# Mutating a minibinder against a Saprospira adhesin domain

The target is an auto-transporter adhesin head GIN domain-containing protein from Saprospira, possibly just one domain of it.

Target sequence: MKRIFYKLMIVFCLFASSALHAQASKIIHQSMTLDGAQTININVVGAKVEVKPSQGHRLMIETKIEIAVPSPRLLDFIVNQGRYNLVKEIDLATNELTVSSKKTNNVLMVKGKECMETLSYIFYVPEAVKFANNSTIQDLSTE

The binder is a 65-residue miniprotein.

Starting sequence: MFLPDNTLIIEEVDDKIYSFFSKYIKEKDEYYFEAENGKRLYFKNTEENYKKLEKILLAFIKLLQ

The target's site has a helical part, bearing R73, L74, F77, I78 and Q81, and a strand running from V107 to V110. Loops contribute R83, T104 to N106, K111 and G112. The binder's first strand pairs with the target's strand, while its second lies against the helical part.

Every structure here is computed, and each change in binding reflects how a prediction model rates the mutant's interface, with nothing measured. Each mutant is built on and compared with the baseline, the best design so far.

## N6I and E11M

Q: In the binder's first strand, N6 makes a backbone hydrogen bond with target N106, while E11 rests against target K111 and bonds to the backbone of G112. What happens when both become hydrophobic?

A: The modelled interface deteriorates, so the baseline stays. I6 pairs with target V107 instead. M11 still touches K111, but target G112 loses its bonds to both position 11 and binder E54. Removing polar groups may be costly here, though neither mutation is tested alone.

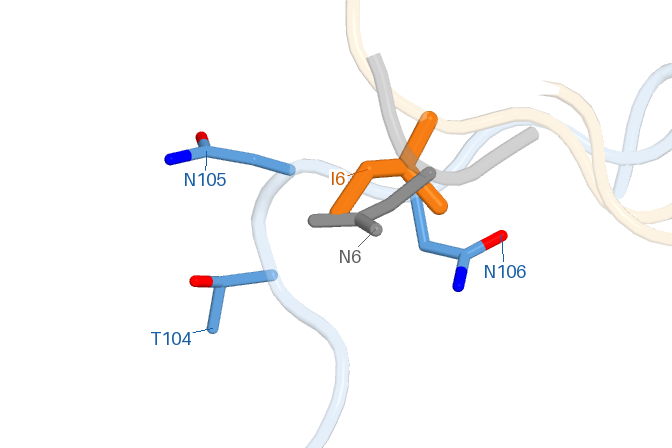
N6I near target T104, N105 and N106, with the old side chain gray, the new one orange and target residues blue. The close-ups each come from a single predicted structure, whose polar contacts are dashed; a bond that most other predictions lack is treated as absent in the text.

## T7L and K16Q

Q: Binder T7, in the first strand, lies against target V107 and M109, and K16, in the second, only grazes target R73. How do leucine and glutamine fare?

A: They bring a large predicted loss and are dropped. The model cannot place this mutant reliably, leaving no contacts to interpret. Threonine's branched side chain favors strands, which may matter, but K16Q could also be responsible.

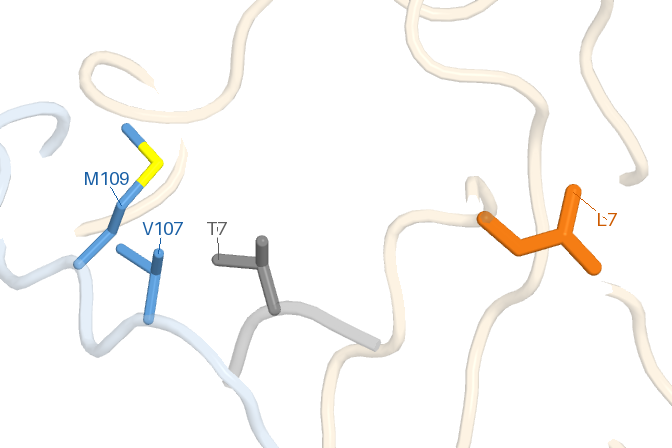
T7L overlaid on the baseline's pose, beside target V107 and M109.

## N6S and D15Q

Q: Binder N6 bonds to target N106, and the loop residue D15 to target R73, each through its own backbone. Can their side chains change freely?

A: This mutant is far less likely to bind, by the model, and has no trustworthy placement. One possibility is that these short polar side chains help shape the backbone that makes the bonds. The baseline stands.

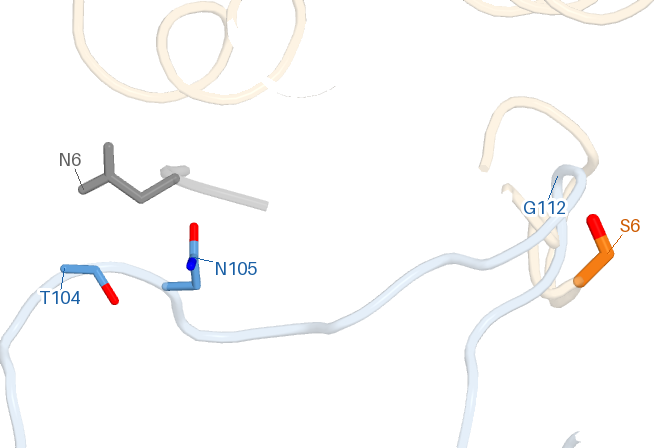
N6S laid onto the baseline's pose, with target T104, N105 and G112.

## E12D and D15L

Q: Binder E12, in the first strand, forms a salt bridge with target R73, the same arginine that D15 engages. What follows from shortening one acid and replacing the other with leucine?

A: The modelled interface deteriorates sharply, and both mutations are discarded. The binder's position becomes uncertain. Aspartate has less reach and leucine has no charge, so together they plausibly make a poorer partner for R73.

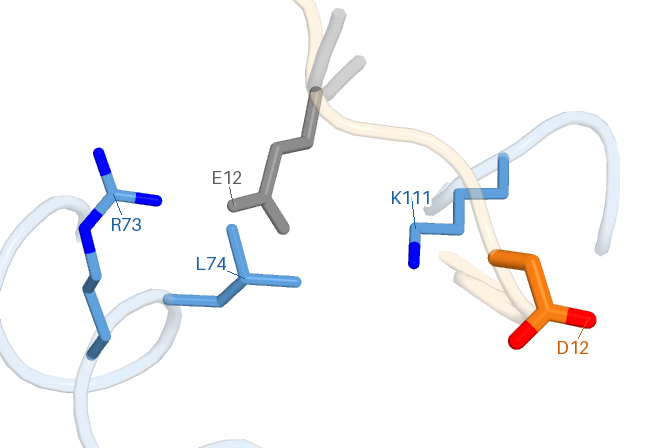
E12D superimposed on the baseline's pose, near target R73, L74 and K111.

## D5E

Q: Binder D5 sits in the loop before the first strand, its backbone bonded to target N106. Does lengthening this acid matter?

A: It gives a predicted gain, and D5E enters the baseline. E5 has no lasting contact with the target, and binder E54 loses its bond to G112. However, binder N6 now nestles against N106 and pairs with the V107 backbone. The benefit seems indirect, perhaps from better seating of the strand's beginning.

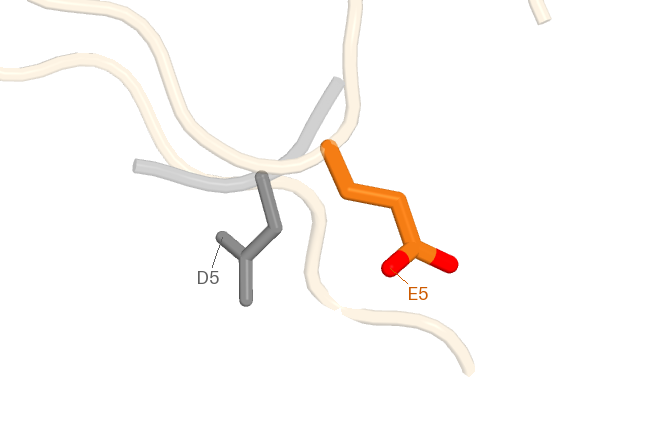
D5E, with no target residue close enough to be drawn.

## P4K and E30Q

Q: The binder's loop residue P4 leans on target V107, while E30, in the third strand, has no regular target contact. What do lysine and glutamine do here?

A: The result is a large predicted loss, with no dependable binding arrangement. The pair is set aside, and this mutant alone cannot show which mutation is responsible.

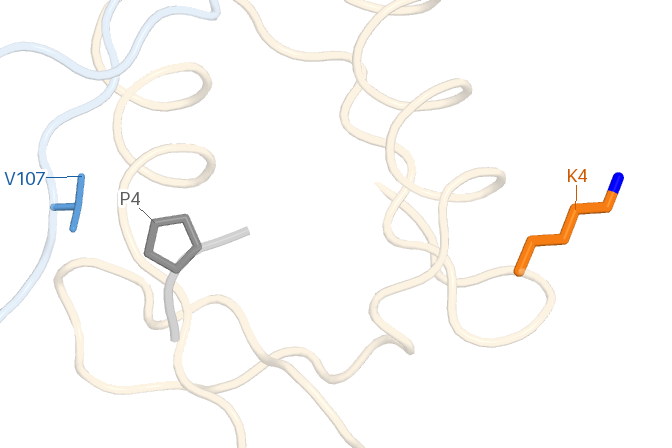
P4K from the double mutant, overlaid on the baseline's pose beside target V107.

## P4K alone

Q: Suppose binder E30 stays, and only the proline against target V107 becomes lysine. What then?

A: Again the model finds binding far less likely and cannot settle on a placement. P4K is therefore enough to cause the loss, and the baseline keeps proline. Its ring probably both stiffens the loop and offers a nonpolar surface to V107, a combination that flexible, charged lysine lacks.

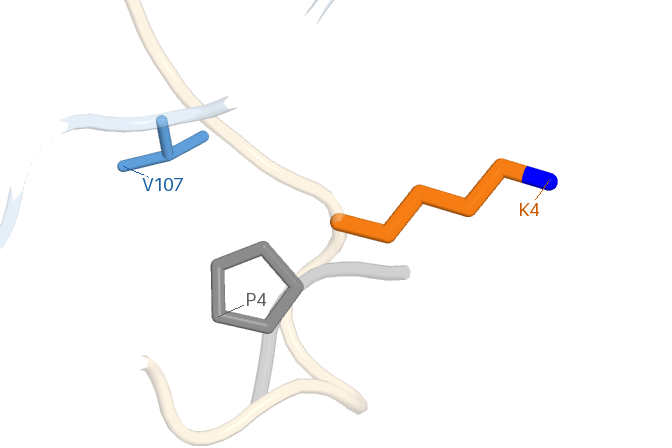
P4K alone, laid onto the baseline's pose beside target V107.

## L8I and I10L

Q: Binder L8 touches target R83 and L108, and I10 touches F77, I78 and V110. Their backbones pair with the target at V107, M109 and K111. Are leucine and isoleucine interchangeable here?

A: The swap yields a predicted loss and is not kept. I8 trades R83 for N106. L10 adds contact with L74 and L108 but loses the backbone bond to K111, while binder S19 and E36 both release target Q81. The altered branching may shift the binder, sacrificing hydrogen bonds despite wider hydrophobic contact.

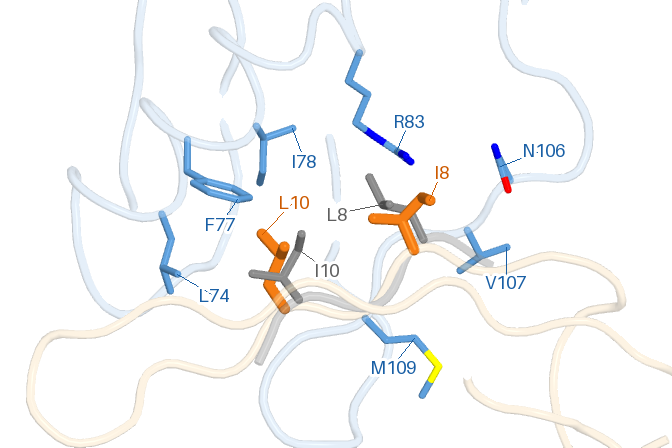
L8I and I10L among target L74, F77, I78, R83, N106, V107 and M109.

## I17F and S19N

Q: In the binder's second strand, I17 fits against target R73, L74 and F77, while S19 touches F77 and hydrogen-bonds to Q81. How does the site respond to larger residues?

A: Predicted binding falls steeply, so the baseline is unchanged. No reliable complex emerges. Crowding around F77 is a reasonable guess, although it cannot be assigned to either mutation.

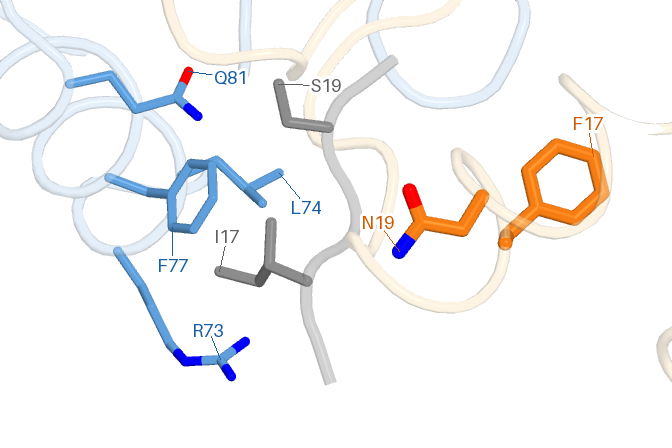
I17F and S19N overlaid on the baseline's pose, with target R73, L74, F77 and Q81.

## L3I

Q: Binder L3, in the opening loop, touches target M109 in the starting design but has no consistent contact in this baseline. Does isoleucine change anything?

A: The modelled interface is about as good as before, and L3 stays. I3 also finds no stable partner, which fits a peripheral position. Binder N6 loses its packing against N106 and its bond to V107, so those contacts alone cannot account for predicted binding.

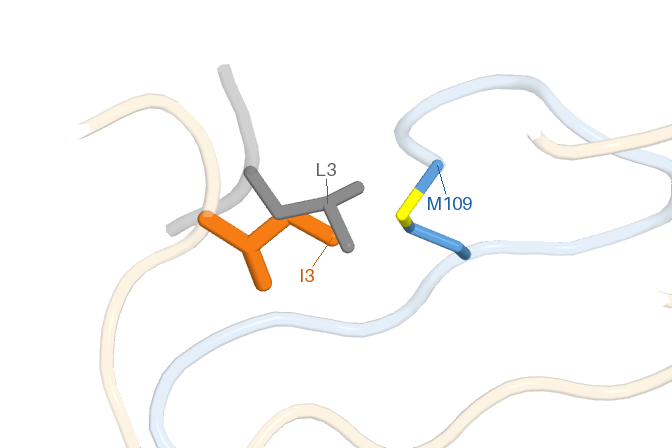
L3I near target M109.

## F21R

Q: Binder F21, in the second strand, just brushes target N106. What does a positive charge do there?

A: The prediction is essentially unchanged, and the mutation is not adopted. R21 bonds to the target's T104 backbone but lies near the similarly charged R83. Elsewhere, binder E54 meets K111, and N6 gives up the same contacts as with L3I. These effects may roughly cancel.

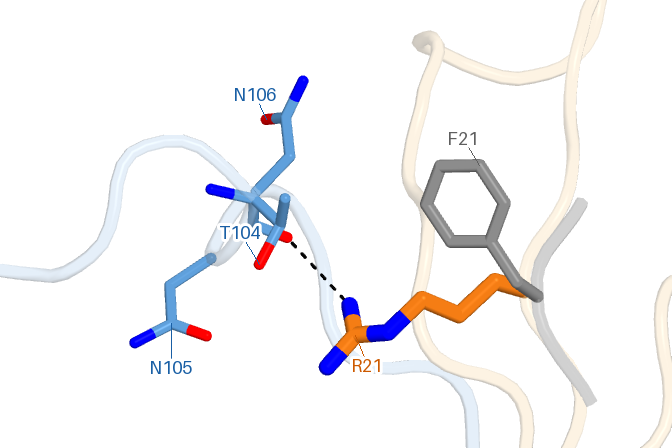
F21R beside target T104, N105 and N106.

## I9Y and E54P

Q: Binder I9, in the first strand, makes only glancing contact with target M109. E54, in the first helix, now has no persistent target contact. What comes of tyrosine and proline?

A: A large predicted gain carries both into the baseline. Y9 lies against target M109 and G112 and bonds to the G112 backbone, while binder I10 shifts from F77 to L74. P54 has no steady partner on the target. The tyrosine's broad ring is an attractive explanation, but proline could reshape the helix, and their contributions are not separated.

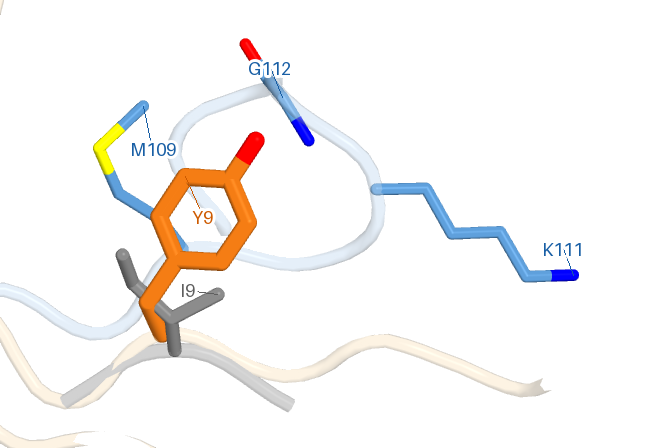
I9Y with target M109, K111 and G112.

## T7S and E36D

Q: Binder T7 rests on target V107 and M109, and the loop residue E36 hydrogen-bonds to target Q81. What if each loses a carbon?

A: By the model, binding becomes much less likely, with no credible placement, and the baseline holds. Serine lacks threonine's branching methyl group, and aspartate may fall short of Q81. Either could contribute.

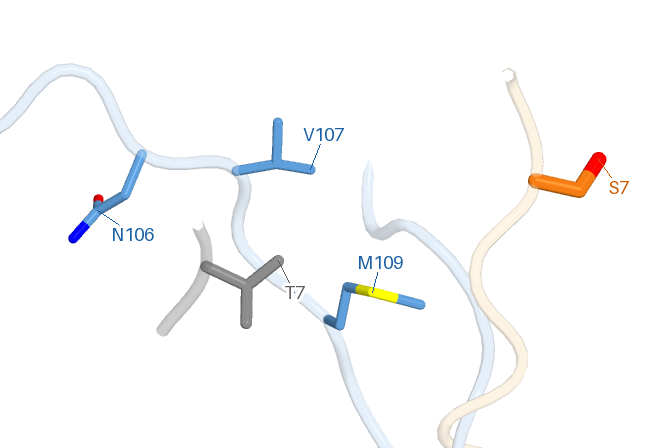
T7S superimposed on the baseline's pose, near target N106, V107 and M109.

## E11I and F21N

Q: By now binder E11 only skims target K111 and G112, and F21 only skims N106. How do isoleucine and asparagine compare?

A: The modelled interface improves, and both join the baseline. Neither new residue holds a target contact. Binder N6, however, gains packing against N105 and hydrogen bonds to the N105 backbone and to N106. Meanwhile L3 leaves M109, and Y9 loses its bond to G112. Isoleucine may steady the strand, but the contacts do not reveal which mutation helps.

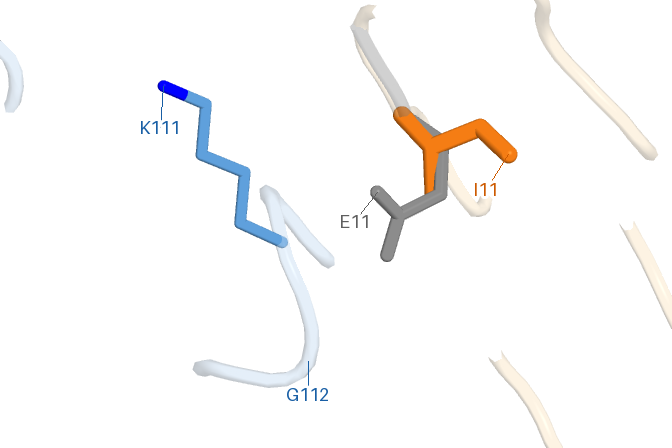
E11I near target K111 and G112.

## E12S and E36D

Q: Binder E12 still forms its salt bridge with target R73, and E36 its hydrogen bond with Q81. Do shorter side chains serve?

A: There is a predicted loss, so both glutamates remain. S12 loses the salt bridge and only grazes target K111, while D36 hardly reaches Q81. Charge and reach probably matter, consistent with the earlier mutants at these positions.

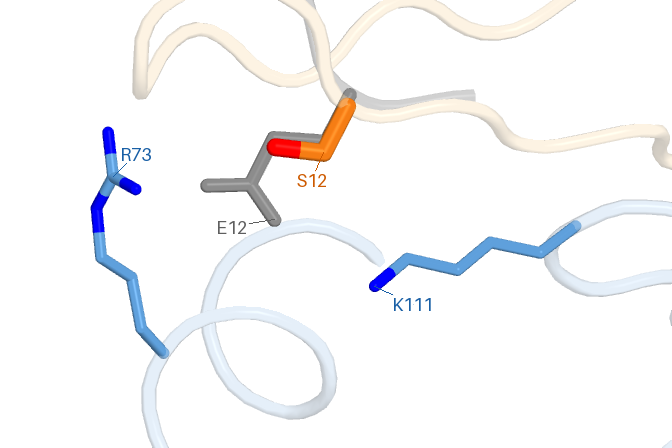
E12S with target R73 and K111.

## I17V

Q: Binder I17 contacts target R73, L74 and F77. What is the effect of trimming it to valine?

A: The mutant is less likely to bind, by the model, and is not retained. V17 keeps L74 and F77 but loses R73, and binder I10 loses L74. Isoleucine's extra carbon appears to complete the packing against the helical patch.

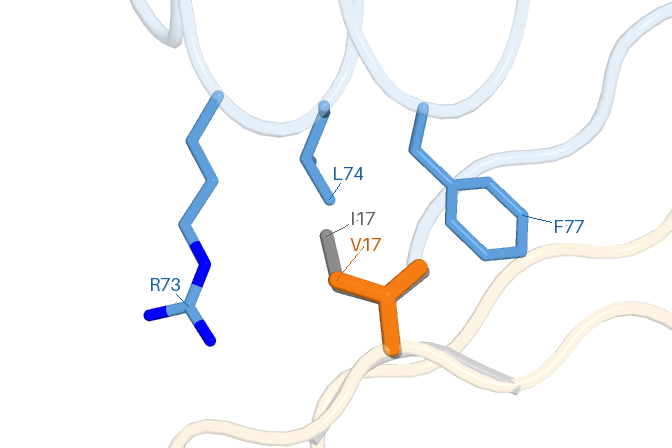
I17V against target R73, L74 and F77.

## L8F

Q: Binder L8 touches target R83 and L108, with backbone bonds to N106, V107 and M109. What does an aromatic ring do here?

A: Predicted binding holds about level, and leucine stays. F8 keeps R83 and the pairing with V107 and M109, exchanging L108 for I78 and Q81. Its bond to N106 disappears, as does binder S19's bond to Q81. New packing may offset these losses.

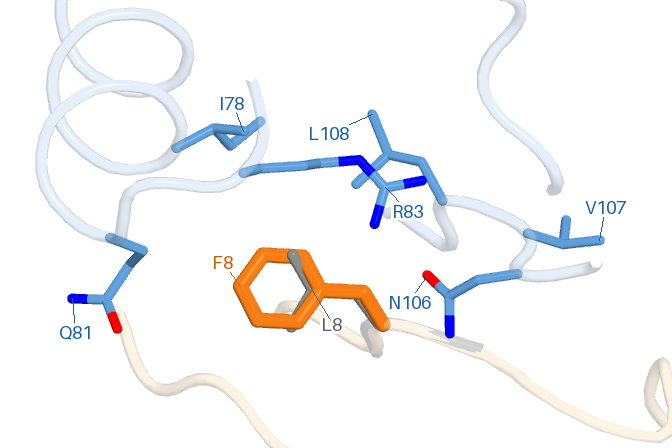
L8F among target I78, Q81, R83, N106, V107 and L108.

## The resulting design

The best design carries D5E, I9Y, E11I, F21N and E54P. Its interface is confidently modelled and represents a large predicted gain over the start.

Final sequence: MFLPENTLYIIEVDDKIYSFNSKYIKEKDEYYFEAENGKRLYFKNTEENYKKLPKILLAFIKLLQ

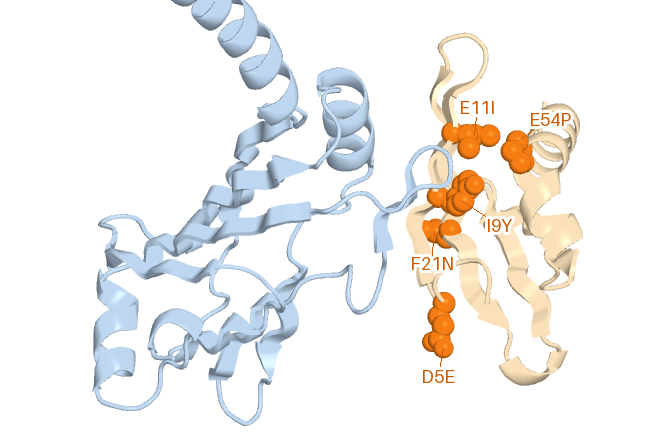
The whole final complex, with the target pale blue, the binder pale orange and side chains that differ from the start as orange spheres.

## What this target wants

The predictions favor a binder strand whose backbone, at positions 6, 8 and 10, pairs with target V107, M109 and K111. Around it they favor proline at 4 and threonine at 7 against V107 and M109, and asparagine at 6 for bonding with N105 and N106. Position 8 accepts leucine or phenylalanine, and isoleucine suits 10. Tyrosine at 9 covers M109 and G112, though its predicted benefit is seen only alongside P54.

On the helical side, the model favors isoleucine at 17 against R73, L74 and F77. Glutamate at 12 and aspartate at 15 face R73, while serine at 19 and glutamate at 36 bond to Q81. Away from direct contact, it prefers glutamate to aspartate at 5, and favors I11 with N21.

The clearest changes to avoid are P4K and I17V, each a predicted loss on its own. Paired mutations also caution against replacing N6, T7 or D15, shortening E12 or E36, swapping the residues at 8 and 10, or enlarging 17 and 19 together.